The target was the Hha toxicity modulator TomB, from Escherichia coli O157:H7.

Target sequence: MDEYSPKRHDIAQLKFLCETLYHDCLANLEESNHGWVNDPTSAINLQLNELIEHIATFALNYKIKYNEDNKLIEQIDEYLDDTFMLFSSYGINMQDLQKWRKSGNRLFRCFVNATKENPASLSC

Starting antibody Fv, numbered sequentially along each chain: VH: QVQLQESGAGLVKPSETLSLTCGVAGGINSSDSYSWIRQPPGKGLEWIGEITGGGSTSYNPSLKSRVTISVDTSKSQFSLKLSSVTAADTAVYYCARRSWFSEDGDYFAYWGQGTLVTVSS VL: DIQMTQSPSILSASVGDRVTITCRASQSIDDFLAWYQQKPGKAPTLVIYDASNRSSGVPSRFSGTESGTEFTLTISSLQPDDFATYYCQQDVNYPYTFGQGTKLEIK

Structures and outcomes alike were computed rather than measured, with each effect judged by comparing how the predicted interfaces scored.

## Round 1

We begin in CDR-H3, where heavy-chain p.Trp100Glu reduced predicted binding. A large aromatic side chain gave way to an acid, but neither design could be placed reliably on TomB, so no contact explained the loss.

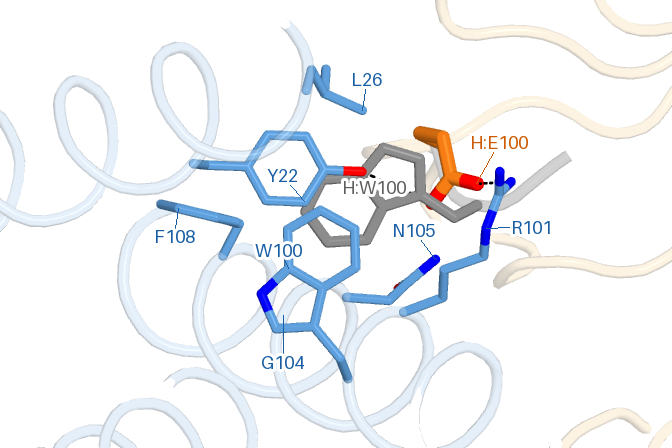
Heavy-chain p.Trp100Glu, with the old side chain gray, the new one orange, and target residues including Tyr22 and Arg101 blue. The close-ups each come from a single predicted structure, whose polar contacts are dashed; the text follows the consensus of the predictions, so the two can differ.

## Round 2

Heavy-chain p.Ser58Asn and p.Trp100Phe, with light-chain p.Asp91Asn, improved predicted binding and were carried forward. Now there was a credible pose. Phe100 rested against target Tyr22, Arg101 and Gly104, its backbone hydrogen-bonded to target Asn105. The new Asn58 only grazed target Trp36, as Asn91 did target Gln98. The ring was the most engaged, but this round could not apportion credit.

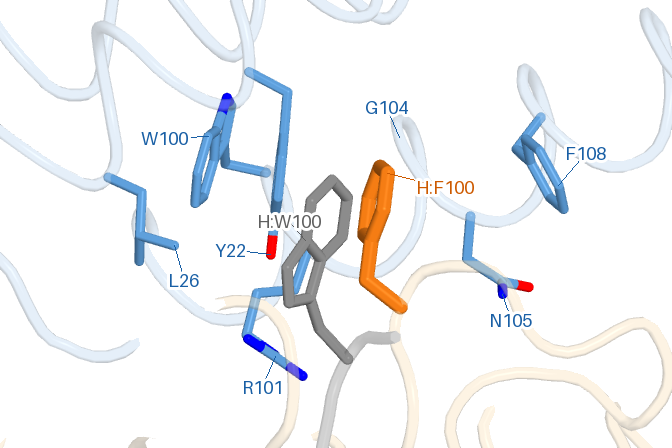
Heavy-chain p.Trp100Phe with target Tyr22, Arg101, Gly104 and Asn105.

## Round 3

Next came heavy-chain p.Ser30Arg and p.Ser102Thr, with light-chain p.Val92Leu. Predicted affinity fell sharply, and the swaps were dropped. Beforehand, Ser102 had a backbone hydrogen bond with target Asn105, while Ser30 and Val92 brushed target Leu26 and Gln98, respectively. Afterward, no dependable pose remained to show what had happened.

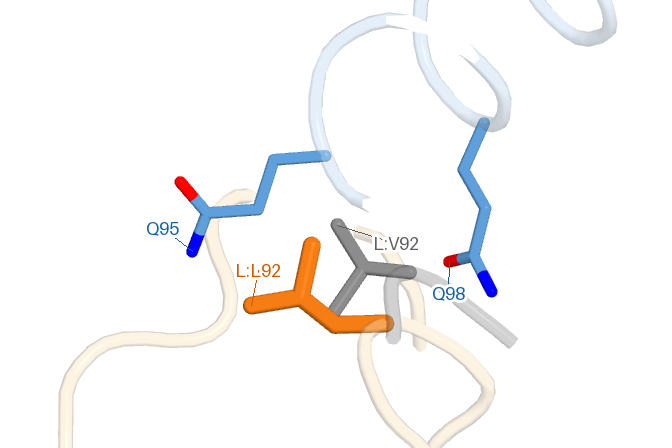
Light-chain p.Val92Leu with target Gln95 and Gln98.

## Round 4

Heavy-chain p.Ser30Arg and p.Ser99Asp, with light-chain p.Asn93Asp, gave much weaker predicted binding than the best design so far. The original residues had lightly touched target Leu26, Asn105 and Gln95, respectively. All three became charged and the placement turned uncertain, leaving the cause unresolved.

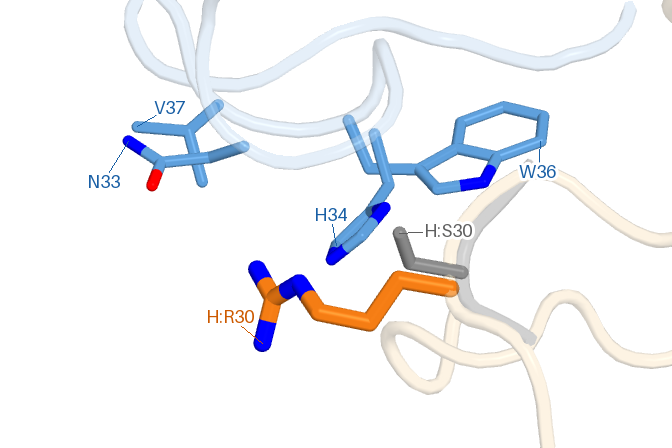
Heavy-chain p.Ser30Arg with target Asn33, His34 and Trp36, the old binder overlaid on the new pose.

## Round 5

What about adding a hydroxyl? Heavy-chain p.Phe100Tyr left predicted binding essentially unchanged. The ring kept its packing and added hydrogen bonds to the backbone of target Trp100, Arg101 and Lys102, while light-chain Asp50 gained a salt bridge to target Lys102. Notice that extra polar contacts brought no net benefit. Phenylalanine stayed.

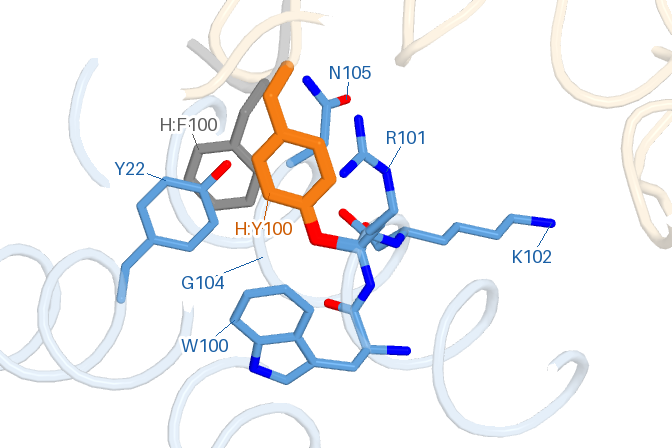
Heavy-chain p.Phe100Tyr with target Tyr22, Trp100, Arg101 and Lys102.

## Round 6

The reversal light-chain p.Asn91Asp was inferior by the score, so asparagine was retained. Either residue only skimmed target Gln98. Elsewhere, light-chain Asp50 gained salt bridges to target Lys102 and Arg106, but heavy-chain Thr52 lost its hydrogen bond to target Glu30. The neutral amide may have been easier to accommodate than a charge, though the local contacts did not settle this.

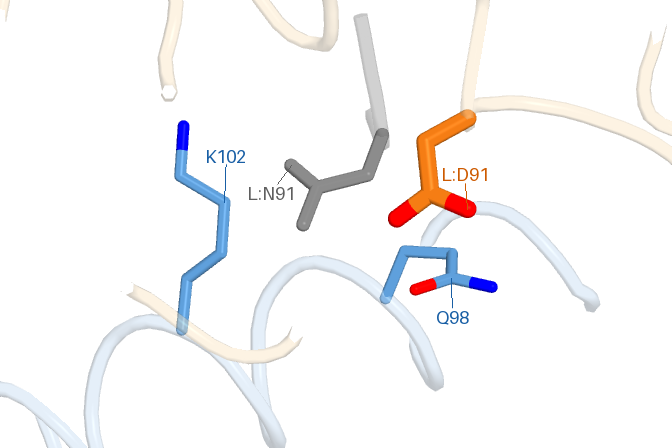
Light-chain p.Asn91Asp with target Gln98 and Lys102.

## Round 7

Light-chain p.Tyr94Thr, in CDR-L3, produced a large predicted loss and was discarded. Tyrosine had lain against target Met94, and with threonine the complex lost its reliable pose. Aromatic rings pair well with methionine, and threonine was probably too short to supply that surface.

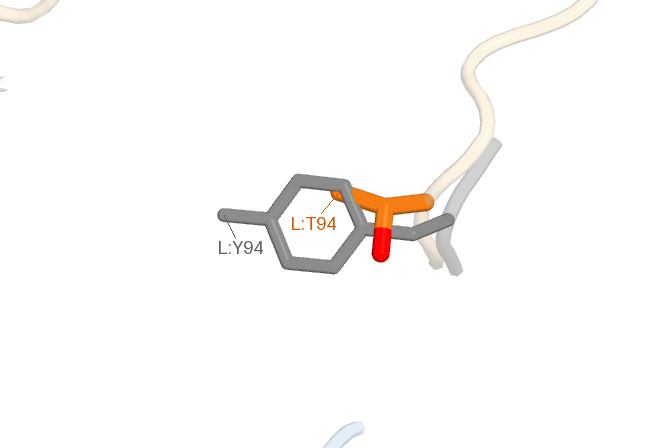
Light-chain p.Tyr94Thr, the old binder overlaid on the new pose, with no target residue near enough to draw.

## Round 8

With heavy-chain p.Asn29Ser and p.Phe100Tyr, predicted binding was weaker, and neither was kept. Asn29 had made no consistent target contact, yet the pose became uncertain. Because tyrosine alone had been neutral, suspicion fell on the serine or the combination, perhaps acting through the shape of CDR-H1.

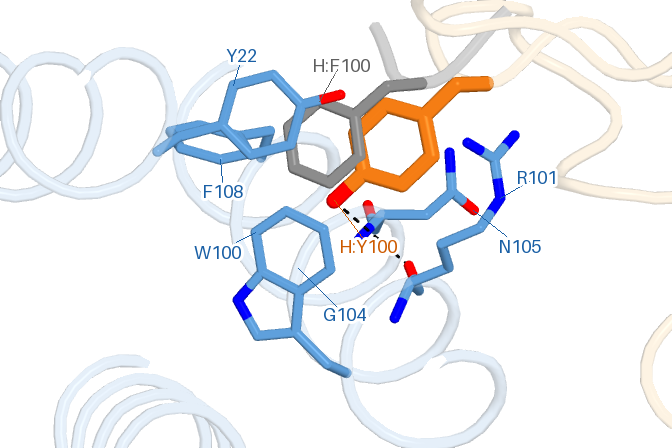
Heavy-chain p.Phe100Tyr with target Tyr22, Arg101 and Phe108.

## Round 9

Pairing heavy-chain p.Phe100Tyr with p.Gly105Pro raised predicted affinity, making this the best design so far. Tyr100 now concentrated on target Arg101, through packing and a hydrogen bond, while Pro105 merely brushed target Asn105. Heavy-chain Arg98 gained a hydrogen bond to target Gln98, although heavy-chain Asp106 lost its salt bridge to target Arg101. Proline restricts a backbone that glycine leaves flexible, so it plausibly helped by shaping CDR-H3.

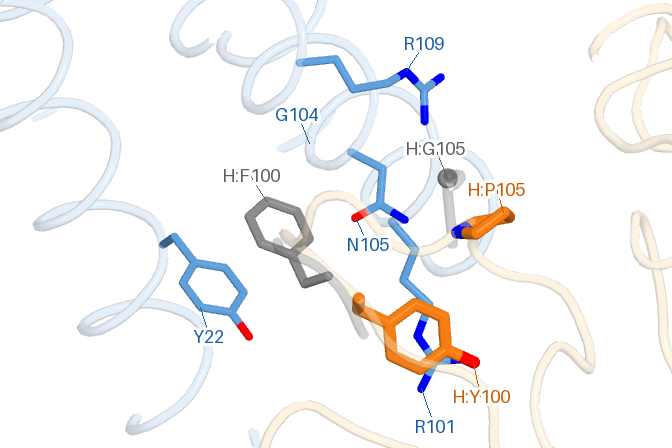
Heavy-chain p.Phe100Tyr and p.Gly105Pro with target Arg101, Asn105 and Arg109.

## Round 10

On its own, heavy-chain p.Ser30Arg made no appreciable difference to predicted binding and was set aside. Where serine had scarcely reached the target, arginine lay along target Leu26 and Ala27 and formed a salt bridge with Glu30. Losses elsewhere may have offset this: heavy-chain Ser56 shifted from target Trp36 to Asn33, and heavy-chain Arg98 lost its bond to target Gln98.

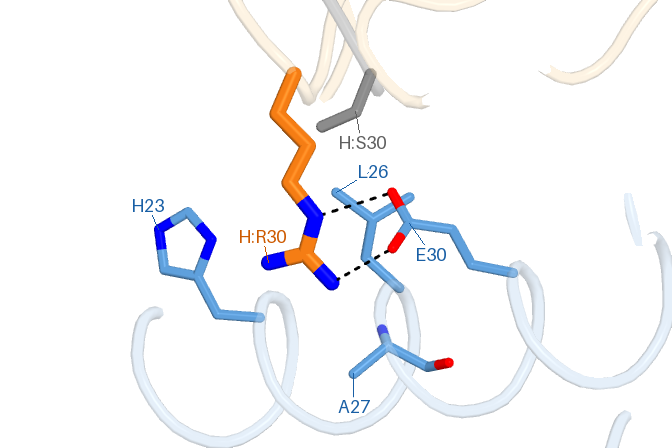
Heavy-chain p.Ser30Arg with target Leu26, Ala27 and Glu30.

## Round 11

Heavy-chain p.Phe101Ile plus light-chain p.Tyr94Asp greatly reduced predicted binding, and both were dropped. Phe101 had nestled against target Tyr22, Tyr79 and Gly104, and Tyr94 against target Met94. Without these rings, no trustworthy pose emerged. Lost aromatic packing was a likely cause, though the two effects could not be separated.

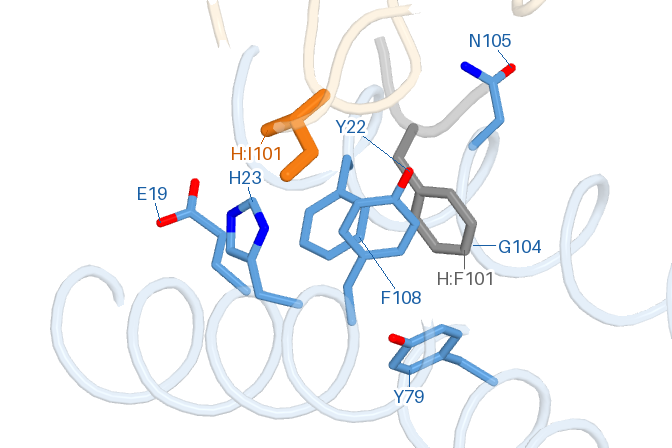
Heavy-chain p.Phe101Ile with target Tyr22, Tyr79, Gly104 and Phe108.

## Round 12

Heavy-chain p.Tyr100Phe and p.Ser102Thr, with light-chain p.Asn93Asp, yielded a slight predicted gain and were adopted. Phe100 still leaned on target Arg101, without the hydrogen bond. Thr102 traded a backbone bond with target Asn105 for glancing contacts, and Asp93 gave up packing against target Gln95. Heavy-chain Ser99 did gain a backbone bond with target Asn105, but the contacts offered no clear explanation.

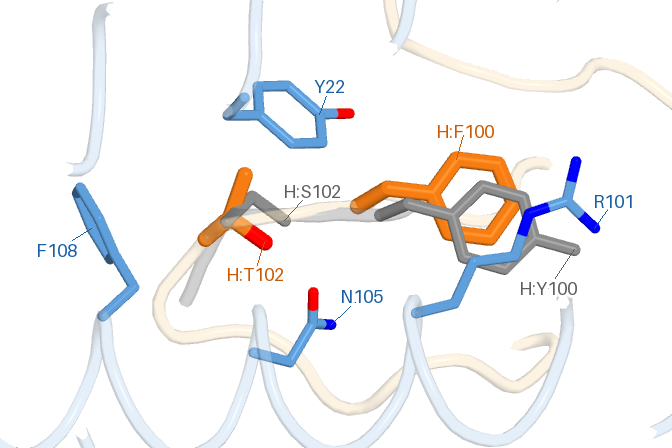
Heavy-chain p.Tyr100Phe and p.Ser102Thr with target Arg101, Asn105 and Phe108.

## Round 13

After heavy-chain p.Pro105Gly and light-chain p.Asp93Gln, predicted affinity fell steeply, and the pair was rejected. Pro105 had only grazed target Asn105 and Arg109, and Asp93 target Met94, yet the binder could no longer be placed with confidence. That fitted the idea of proline bracing the loop, although glutamine may also have contributed.

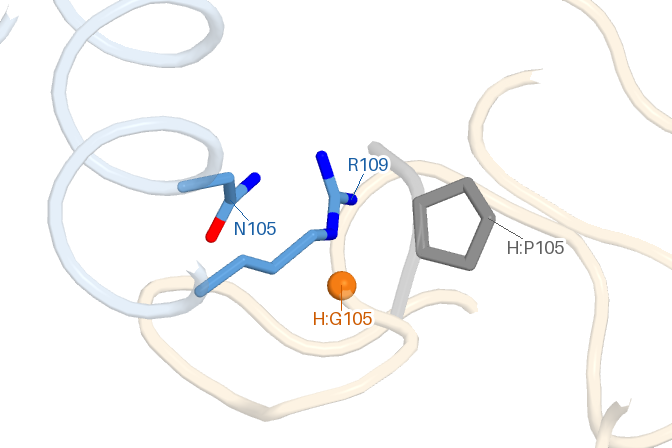
Heavy-chain p.Pro105Gly with target Asn105 and Arg109.

## Round 14

Heavy-chain p.Ser30Arg with light-chain p.Val92Leu made predicted binding much stronger, and both entered the best design so far. Unlike serine, Arg30 reached target Leu26 and formed a salt bridge with target Glu30. The longer Leu92 extended valine's packing from target Gln95 to Lys99. Meanwhile, heavy-chain Ser56, Thr57 and Asn58 engaged target Trp36.

Recall that both swaps had been part of a large predicted loss in round 3, and arginine alone had been neutral in round 10. Their value apparently depended on the surrounding sequence.

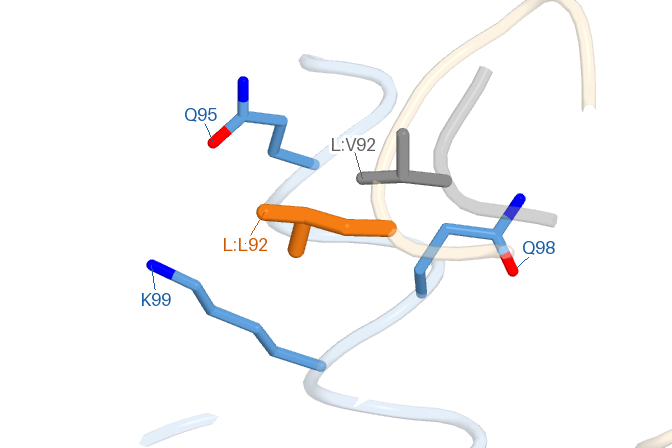
Light-chain p.Val92Leu with target Gln95, Gln98 and Lys99.

## Round 15

Heavy-chain p.Arg30Met, p.Ser56Met and p.Asn58Met left predicted affinity about level and were not kept. Met30 gave up the salt bridge to target Glu30. In CDR-H2, Met56 spread beyond target Trp36 to Leu29, Glu30 and His34, while Met58 added target Met94. Broader hydrophobic packing may have compensated for the missing charge pair.

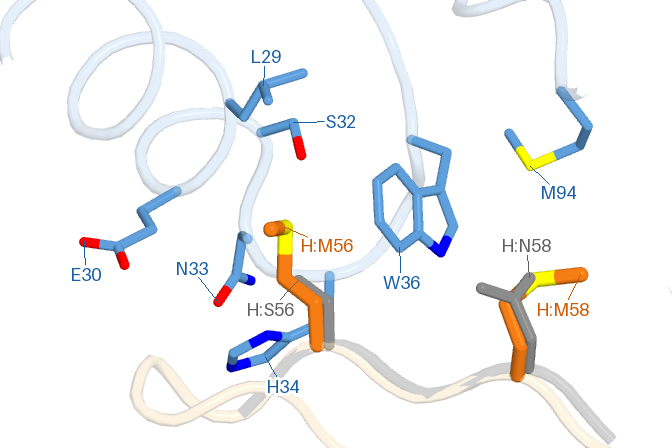
Heavy-chain p.Ser56Met and p.Asn58Met with target Leu29, His34, Trp36 and Met94.

## Round 16

Light-chain p.Tyr96Phe was superior by the score and was carried forward. Removing the hydroxyl cost a hydrogen bond to target Gln98 but preserved the ring's packing there. Target Lys102 also exchanged a salt bridge with light-chain Asp31 for one with heavy-chain Asp106. Perhaps that rearrangement helped, or the hydroxyl's bond had not repaid the cost of shedding water.

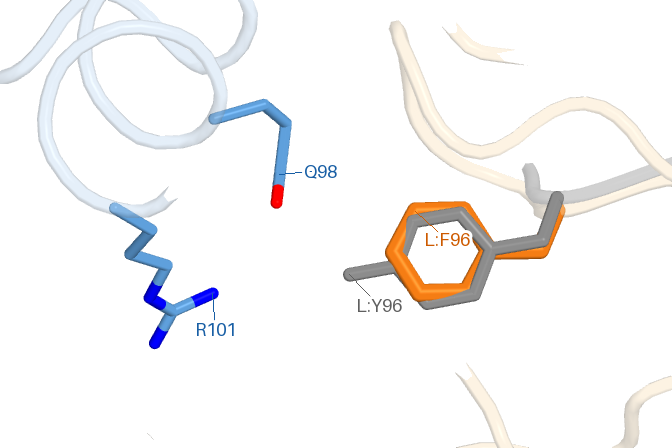
Light-chain p.Tyr96Phe with target Gln98 and Arg101.

## Round 17

With heavy-chain p.Asn58Ile, predicted binding held steady, so asparagine remained. Both side chains sat against target Trp36, and light-chain Tyr94 gained packing with target Gln98. Greater hydrophobicity at this spot offered no evident advantage.

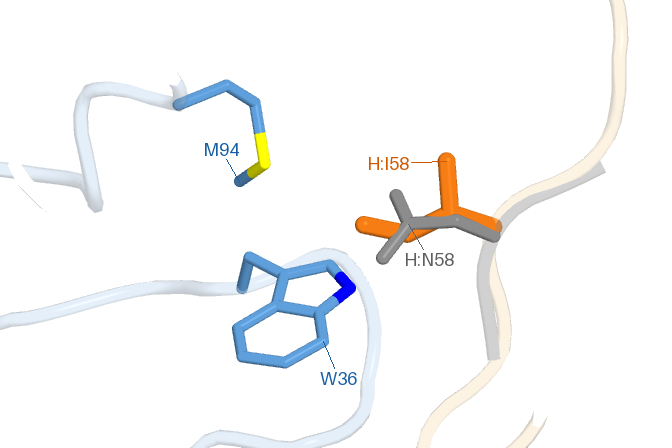
Heavy-chain p.Asn58Ile with target Trp36 and Met94.

## What the predictions favored

The best design overall came from round 16, with far stronger predicted binding than the start and a confidently modelled interface.

Its sequence: VH: QVQLQESGAGLVKPSETLSLTCGVAGGINRSDSYSWIRQPPGKGLEWIGEITGGGSTNYNPSLKSRVTISVDTSKSQFSLKLSSVTAADTAVYYCARRSFFTEDPDYFAYWGQGTLVTVSS VL: DIQMTQSPSILSASVGDRVTITCRASQSIDDFLAWYQQKPGKAPTLVIYDASNRSSGVPSRFSGTESGTEFTLTISSLQPDDFATYYCQQNLDYPFTFGQGTKLEIK

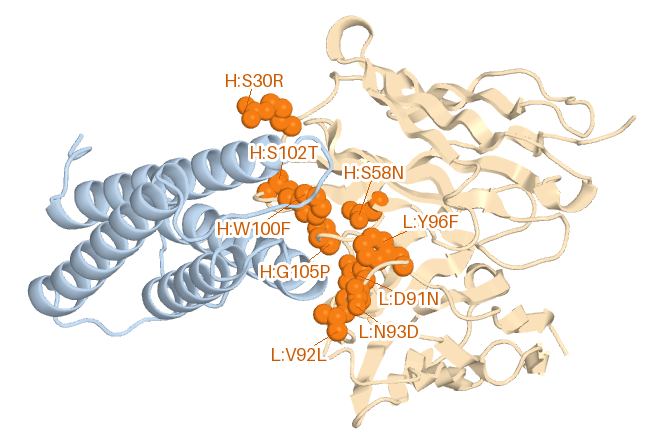
The whole final complex, with the target pale blue, the binder pale orange, and side chains that differ from the start as orange spheres.

So what did TomB want from a binder? The predictions favored aromatic rings against its helices: heavy-chain Phe100 on target Arg101, heavy-chain Phe101 among target Tyr22, Gly104 and Phe108, light-chain Tyr94 on target Met94, and light-chain Phe96 on target Gln98. Heavy-chain position 100 also accepted tyrosine, whereas light-chain position 96 preferred phenylalanine.

Around those rings, the favored design placed complementary charges, with heavy-chain Arg30 facing target Glu30, and heavy-chain Asp106 and light-chain Asp31 and Asp50 facing the target's Lys102 and Arg106 patch. Backbone hydrogen bonds tied CDR-H3 to target Asn105, and CDR-H2 to target His34 and Trp36, where heavy-chain position 58 tolerated varied side chains. Proline at heavy-chain 105 and leucine at light-chain 92 were favored too, though only tested in combinations.

The predictions argued against an acid at light-chain 91, against replacing the ring at light-chain 94 with a small polar residue and, less certainly, against losing heavy-chain Phe101 or Pro105. Simply adding contacts was often not enough for a predicted gain.